Designing a nanobody against CutA

The target is the divalent-cation tolerance protein CutA from Helicobacter: MLVLLQTTNNNKEELLNISNMLLEKRLIACAQIHKVKSAYIWLDEIIKEKEFLLNCKTDSKNLKKIYKIIRKKHSYNIPEFITIKLKNVSKPYKKWLLQSCKNKYAQRF

Our starting binder is a nanobody, numbered sequentially along its chain: QVQLVESGGGLVQAGGSLRLACIASGRSISDFAMAWFRQAPGKEREFVAAINWIDGATYYGESVKGRFTISRDNAKNTVYLQMNRLKPEDTAVYFCAALSGLKLNKYAPSSYQFWGQGTQVTVSS

The predicted pose of the binder on its target:
């Protein structure tokens, strides 16, 4: 099942490092990062700040491995880790996505 | 708004163990991420361990992973650091710290709002 995984950080370089690690391990097929303005409730106050949003497209089978990495590498006290199911994905894009996020094991001989 | 007092430091031989305690007053530790940091002379304050208040998840610095264990006892309002297989390079002042905030860096000393006075740990070879 294909999903869009989202997380945020106020440190762009941290998200770049996380996304590069996930791509190198073939745990995600692609990553997109863009600026966002965030607002949230903390201790009965509305907190506003600028952040970066990381979107990753992947197979839901990889989510446990991805969460283990994000839990460690993401600096936030409580990092965002949410997924959105992809209901309709064009056939050529779906095929590429699934092929690109297959977990690679030891070199074949 | 929360006060932290460390205890349990001292002199120990390499390979030995110590248990540090951090007693909180004024507020419950269940409201904070709690952490231990250490500082050796002439060095910057280094992250040692943290425990999250929501799910109890623990995080460790690479140099102490597998040797140190952070835990909490909410009834005693106390956080512990069990330090096993101590090495001379573990010699430092150990600080307890508390962090209130969702999107703050749990590994950075600058994120923590409340600090104890520190307790000296000396590991002799």

The structures, and the effect of every replacement, are computed predictions rather than measurements.

We begin with Asn52Leu and Tyr59Arg in the binder's CDR2. If this candidate is tested, it should come out far behind the starting design, which remains our template. Asn52 hydrogen-bonds to the backbone of target Asn77, which a leucine side chain cannot do, and Arg59 would bring a positive charge near target Arg71. Either could hurt, but the candidate has no reliable modelled position to inspect.

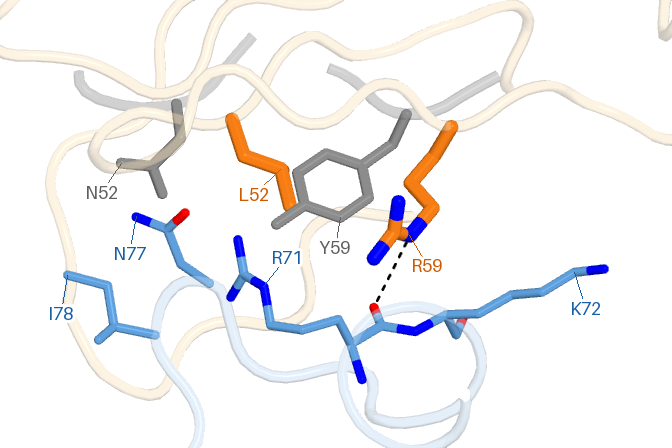
Asn52Leu and Tyr59Arg, with old side chains in gray, new ones in orange, and target Arg71, Lys72, Asn77 and Ile78 in blue. These views use one predicted model apiece and draw its polar contacts as dashes; some don't hold up in repeat predictions, and the text doesn't count them.

In CDR3, Ser100Leu with Leu102Tyr is predicted to reduce affinity. The template's Ser100 grazes target Trp42 and Leu43, while its Leu102 rests against target Tyr40, Trp42 and Ile78. Two larger side chains may crowd this spot, although the candidate's placement is too uncertain to show it. We keep neither.

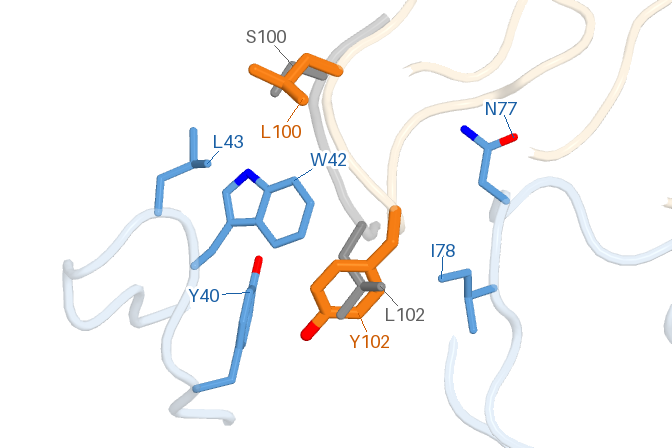
Ser100Leu and Leu102Tyr beside target Tyr40, Trp42, Leu43 and Ile78.

With Ala57Val and Leu102Val, the predicted grip is about as tight as before. Val57, in CDR2, leans on target Arg71, which alanine hardly reaches. Val102 gives up target Tyr40 and Trp42 but keeps its backbone hydrogen bonds to target Asn77 and Ile78. A gain may offset a loss, or both may matter little. The template stays.

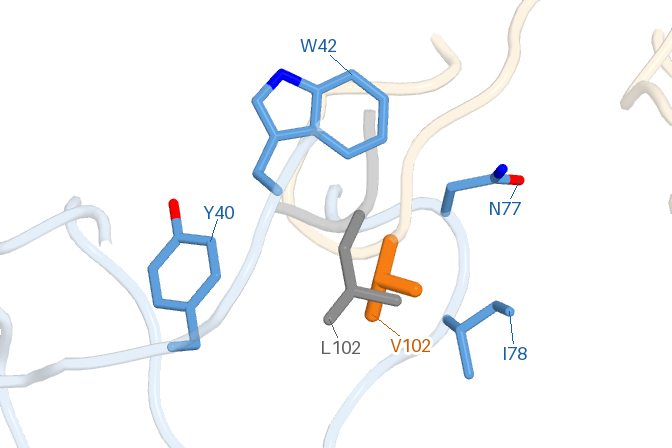
Leu102Val among target Tyr40, Trp42, Asn77 and Ile78.

Now take Ala57Phe alone: predicted binding is enhanced. The ring lies against Arg71 and Lys72 on a target helix, and the binder's Tyr59 gains a hydrogen bond to that arginine. Arginine and lysine have hydrocarbon stems beneath their charged tips, which plausibly make a good seat for a ring. This candidate becomes the template.

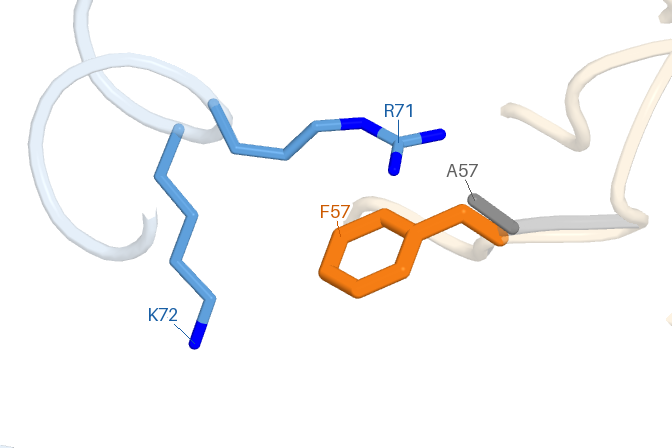
Ala57Phe next to target Arg71 and Lys72.

If we make Ala33Leu in CDR1, binding is likely to be comparable. Leucine settles against target Asn77, which alanine only skims, and the binder's Leu99 joins it. Meanwhile, binder Asn52 loses its hydrogen bond to that asparagine, and binder Ile54 leaves target Ile78. It looks like an even trade, and we do not carry it forward.

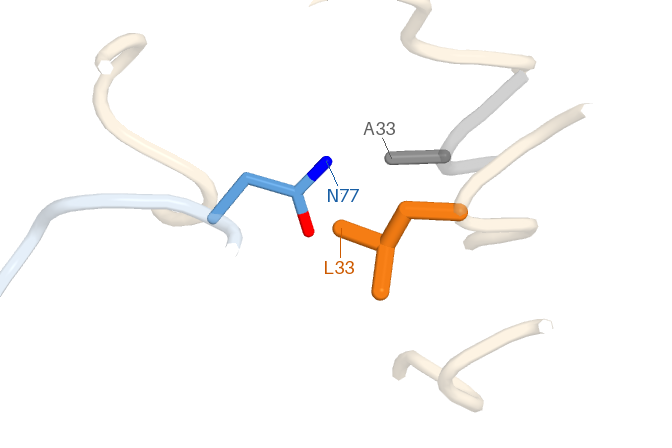
Ala33Leu beside target Asn77.

With Asn52Phe and Phe57Tyr, the binder's modelled hold loosens. Phe52 exchanges a hydrogen bond for packing against target Asn77 and Ile78, while Tyr57 keeps target Arg71 but loses Lys72. A bulky ring at a polar site or reduced contact with the helix could be responsible. Both replacements are dropped.

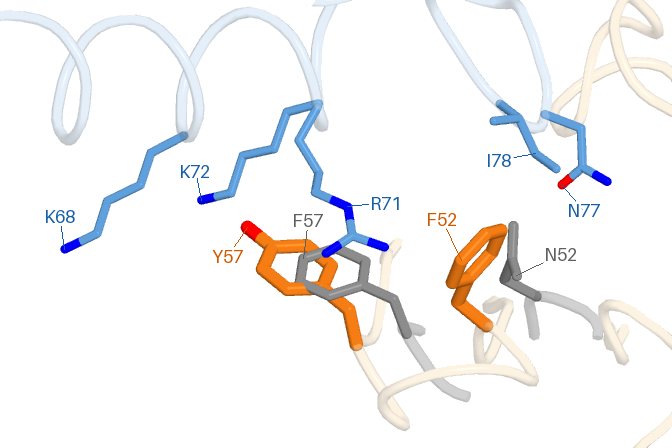
Asn52Phe and Phe57Tyr with target Arg71, Lys72, Asn77 and Ile78.

A candidate carrying Asp55Phe and Tyr59Pro should come out behind the template, which stays. Both original CDR2 residues engage target Arg71, Asp55 through a salt bridge and Tyr59 through packing and a hydrogen bond. Phe55 meets target Ile78 instead, and Pro59 has no lasting contact. Giving up so much around the arginine probably costs more than the new contacts repay.

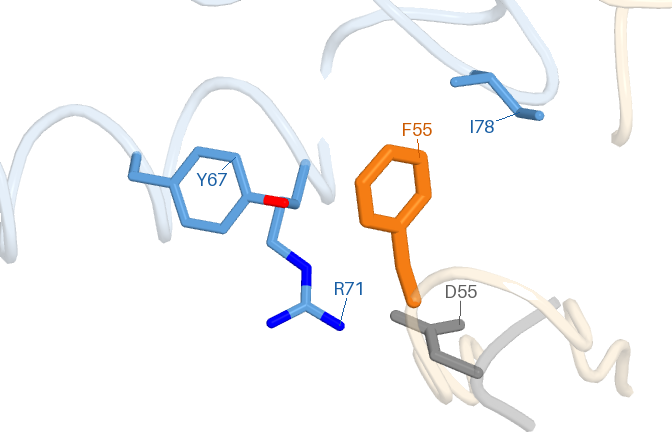
Asp55Phe near target Tyr67, Arg71 and Ile78.

Ser100Ala, on its own, is computed to be an affinity-reducing change. Serine only brushes target Trp42 and Leu43, and alanine still brushes Trp42, so local contacts explain little. Elsewhere, binder Phe57 loses target Lys72, while binder Lys103 gains a salt bridge to target Glu49. Perhaps the hydroxyl helps shape the loop. We retain serine.

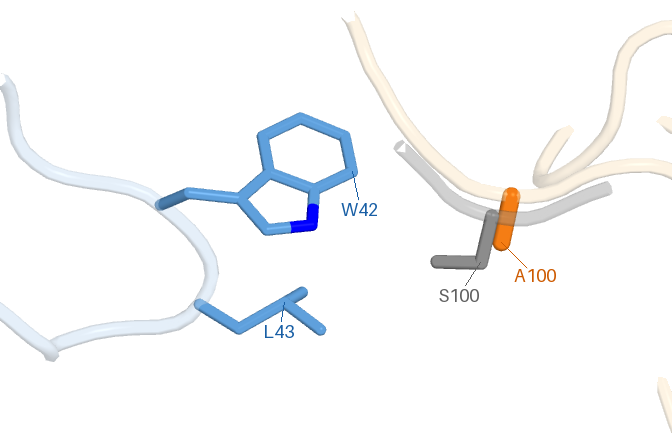
Ser100Ala beside target Trp42 and Leu43.

With Ala33Ile and Leu104Arg, the expected grip is looser than before. Ile33 makes fuller contact with target Asn77, while Arg104, like the leucine it replaces, only skirts the target loop at Ser75, Tyr76 and Asn77. These contacts do not explain the decline, and the template is unchanged.

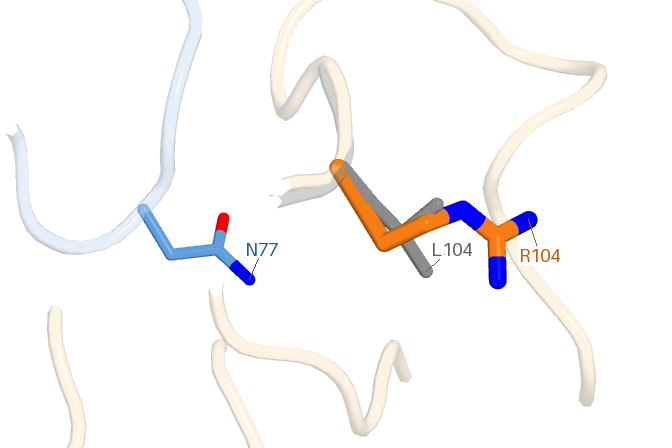
Leu104Arg near target Asn77.

Consider Leu102Ala with Leu104Tyr: predicted binding is greatly diminished. Ala102 hydrogen-bonds through its backbone to target Asn77 and Ile78 but no longer reaches Tyr40 or Trp42. Tyr104 takes up contact with that tryptophan, and binder Lys103 loses its packing against target Glu51. The loop may sit less favorably, but this pair cannot tell us which replacement is responsible. We set it aside.

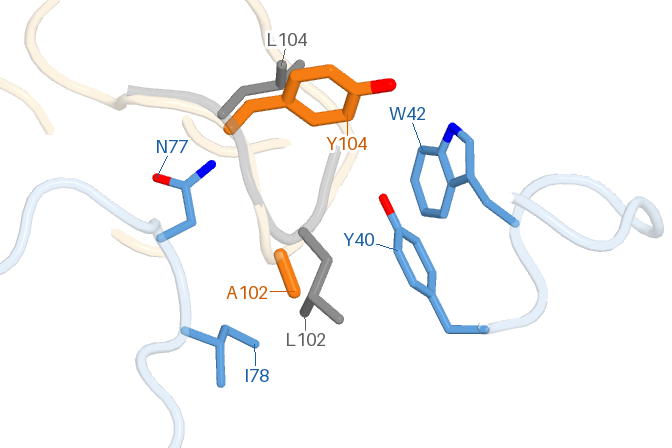
Leu102Ala and Leu104Tyr with target Tyr40, Trp42, Asn77 and Ile78.

If we make Trp53Ser and Lys103His, binding is likely to be much the same. Ser53 abandons the tryptophan's contacts with target Trp42, Asn77 and Ile78. His103 stays against target Tyr40 and Tyr76, swapping a salt bridge to target Glu51 for hydrogen bonds to Glu49 and Glu51. Either the large CDR2 ring is dispensable or histidine compensates for it. The template stands.

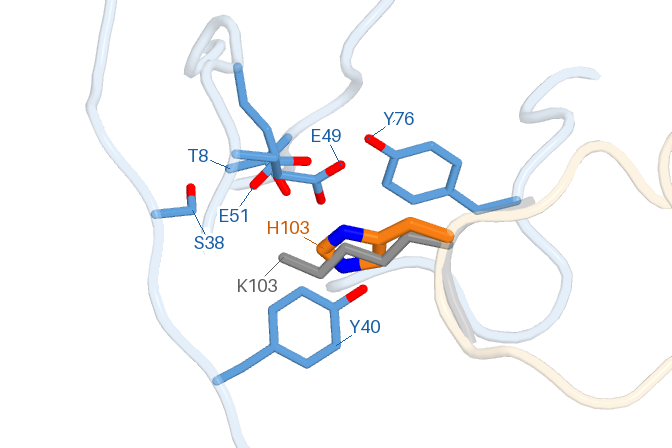
Lys103His among target Tyr40, Glu49, Glu51 and Tyr76.

With Ala33Leu and Leu102Ala together, the predicted hold tightens, and this becomes the template. Binder Leu33 and Leu99 close around target Asn77. Ala102 sheds target Tyr40 and Trp42, but new hydrogen bonds link binder residues 102, 104 and 106 to the target backbone, while those from binder Asn52 and Tyr59 disappear. Since Ala33Leu alone is about neutral, Ala102 appears to make the difference in this setting, perhaps by letting the loop sit closer. That also casts suspicion on Tyr104 in the earlier pairing.

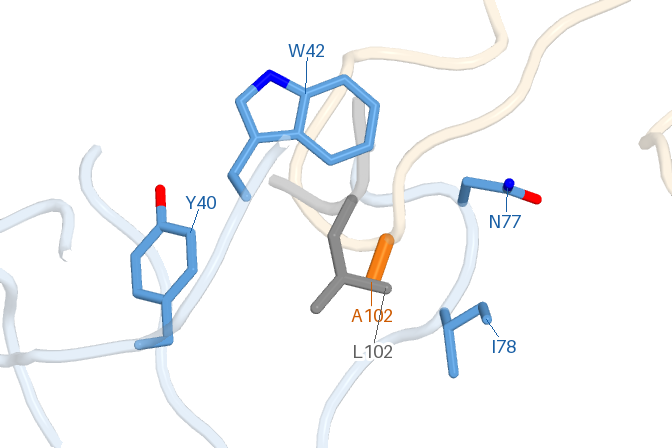
Leu102Ala beside target Tyr40, Trp42, Asn77 and Ile78.

If Leu99Val and Lys103Leu are tested, the candidate should fall far behind, so we keep neither. The template's Leu99 touches target Asn77, and its Lys103 lies against target Tyr40 and Tyr76 while pairing with Glu51. No dependable arrangement emerges for the candidate, but leucine cannot form that salt bridge, and the shorter valine may not reach the asparagine.

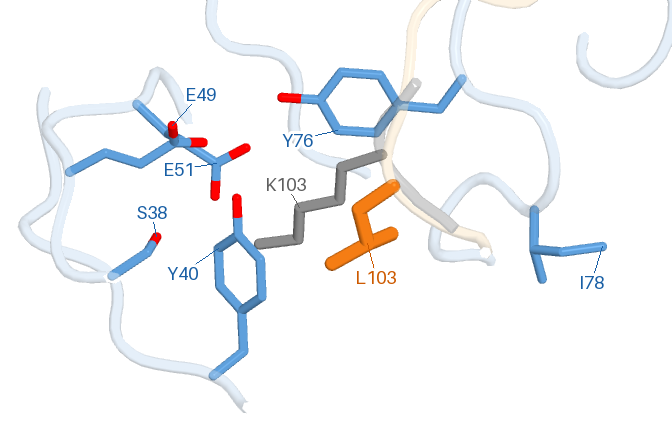
Lys103Leu with target Tyr40, Glu49, Glu51 and Tyr76.

Phe57Tyr with Lys103Tyr is predicted to lower affinity. Tyr57 again loses target Lys72. Tyr103 preserves contact with target Tyr40 and Tyr76 but forfeits the salt bridge to Glu51, suggesting that packing alone may not satisfy this site. Either replacement could carry the cost, and the template stays.

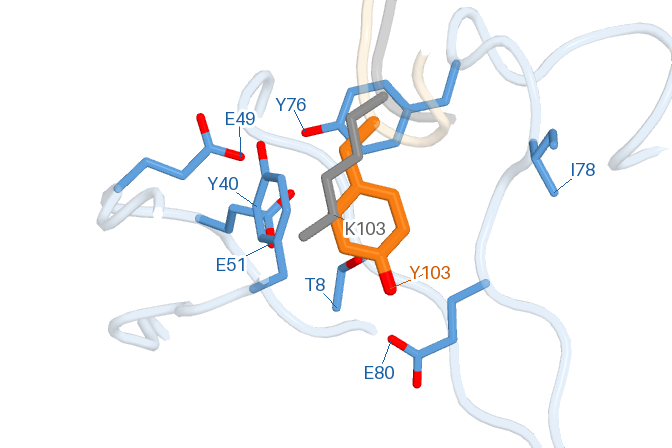
Lys103Tyr near target Tyr40, Glu49, Glu51 and Tyr76.

With Ala102Phe and Lys103Arg, the modelled grip is far looser. Arg103 forms salt bridges with target Glu49 and Glu51, and Phe102 reaches target Tyr40 and Trp42. Yet position 102 loses its backbone hydrogen bonds to target Asn77 and Ile78. The ring plausibly pries apart a pairing that matters more than the added contacts. We discard this candidate.

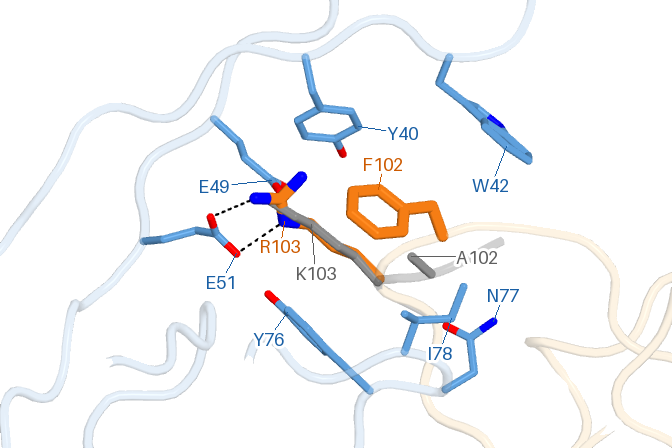
Ala102Phe and Lys103Arg with target Tyr40, Trp42, Glu49, Glu51, Asn77 and Ile78.

Now pair Asn52Gln with Lys103Arg: predicted binding is enhanced, and both enter the template. Asn52 has only a glancing contact with target Arg71, whereas the longer glutamine hydrogen-bonds to target Asn77. Arg103 keeps lysine's contacts with target Tyr40 and Tyr76 and its salt bridge to Glu51, while binder Trp53 withdraws from target Asn77 and Ile78. We cannot divide the credit, but arginine is evidently acceptable here, pointing toward Phe102 as the previous candidate's problem.

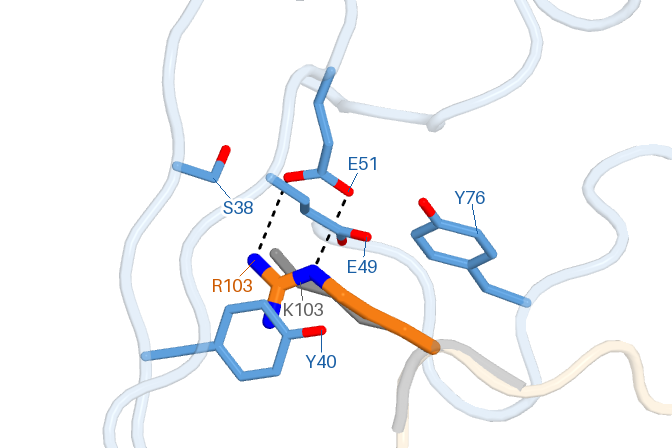
Lys103Arg among target Tyr40, Glu49, Glu51 and Tyr76.

If we make Gly101Arg and Tyr107Pro, binding is likely to be much poorer. The template's Gly101 hydrogen-bonds through its backbone to target Asn77, and its Tyr107 bonds to the backbone of target Lys72 while resting on Ser75. The candidate cannot be placed with confidence. Arginine may not fit where glycine does, and proline removes the tyrosine side chain while constraining the loop. Neither is kept.

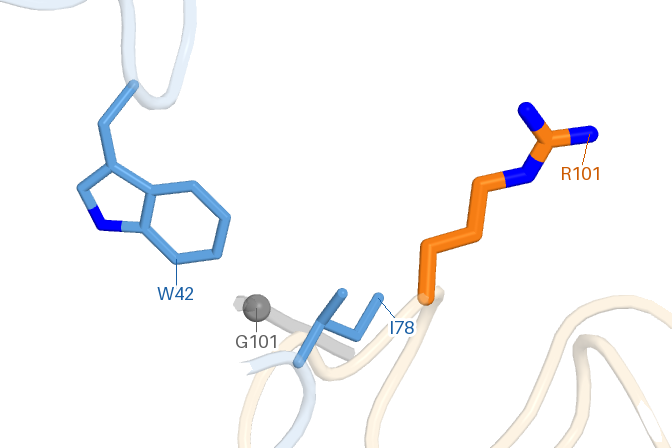
Gly101Arg, laid onto the template's pose, near target Trp42 and Ile78.

With Ser111Asp, the predicted hold is essentially unchanged. Neither side chain at this CDR3 position makes sustained contact with the target, so the added charge probably has nothing there to act on. The template keeps its serine.

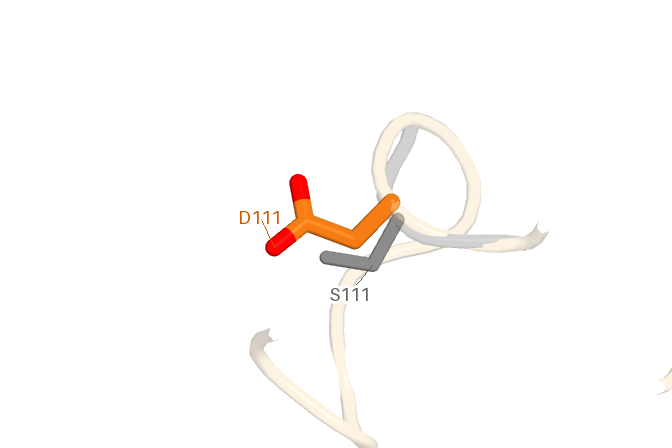
Ser111Asp, with no target residue close enough to draw.

The best design overall carries Ala33Leu, Asn52Gln, Ala57Phe, Leu102Ala and Lys103Arg. Its interface is confidently modelled, and it is predicted to bind far better than the start. Its sequence is: QVQLVESGGGLVQAGGSLRLACIASGRSISDFLMAWFRQAPGKEREFVAAIQWIDGFTYYGESVKGRFTISRDNAKNTVYLQMNRLKPEDTAVYFCAALSGARLNKYAPSSYQFWGQGTQVTVSS

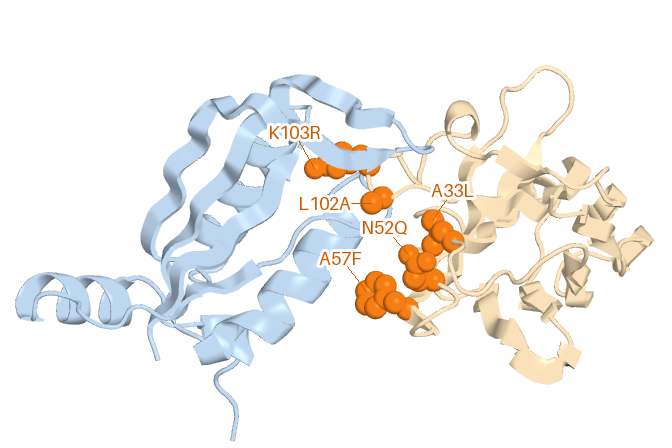
The whole final complex, with the target in pale blue, the binder in pale orange and the replaced side chains as orange spheres.

So what does this target want? The predictions favor a CDR3 that hydrogen-bonds along the target loop from His74 to Ile78, largely through the backbone of binder residues 101, 102, 104 and 106. Target Asn77 sits at the center, met by leucines at binder positions 33 and 99 and a polar glutamine at 52. The favored combination has small residues at 101 and 102, with serine retained at 100 and leucine at 104.

Around that loop, the predictions favor a long, positive side chain at binder position 103, lying against target Tyr40 and Tyr76 and reaching Glu51. At the target helix, they favor the binder's phenylalanine at 57 across target Arg71 and Lys72, supported by binder Asp55, Tyr59 and Tyr107.

They disfavor aromatic bulk at binder position 102, hydrophobic residues at 52, tyrosine in place of Phe57, leucine or tyrosine at 103, arginine at 101, and proline at 59 or 107. Those warnings come from paired replacements, so each is tentative, but together they suggest protecting the backbone pairing and the salt bridges before adding bulk.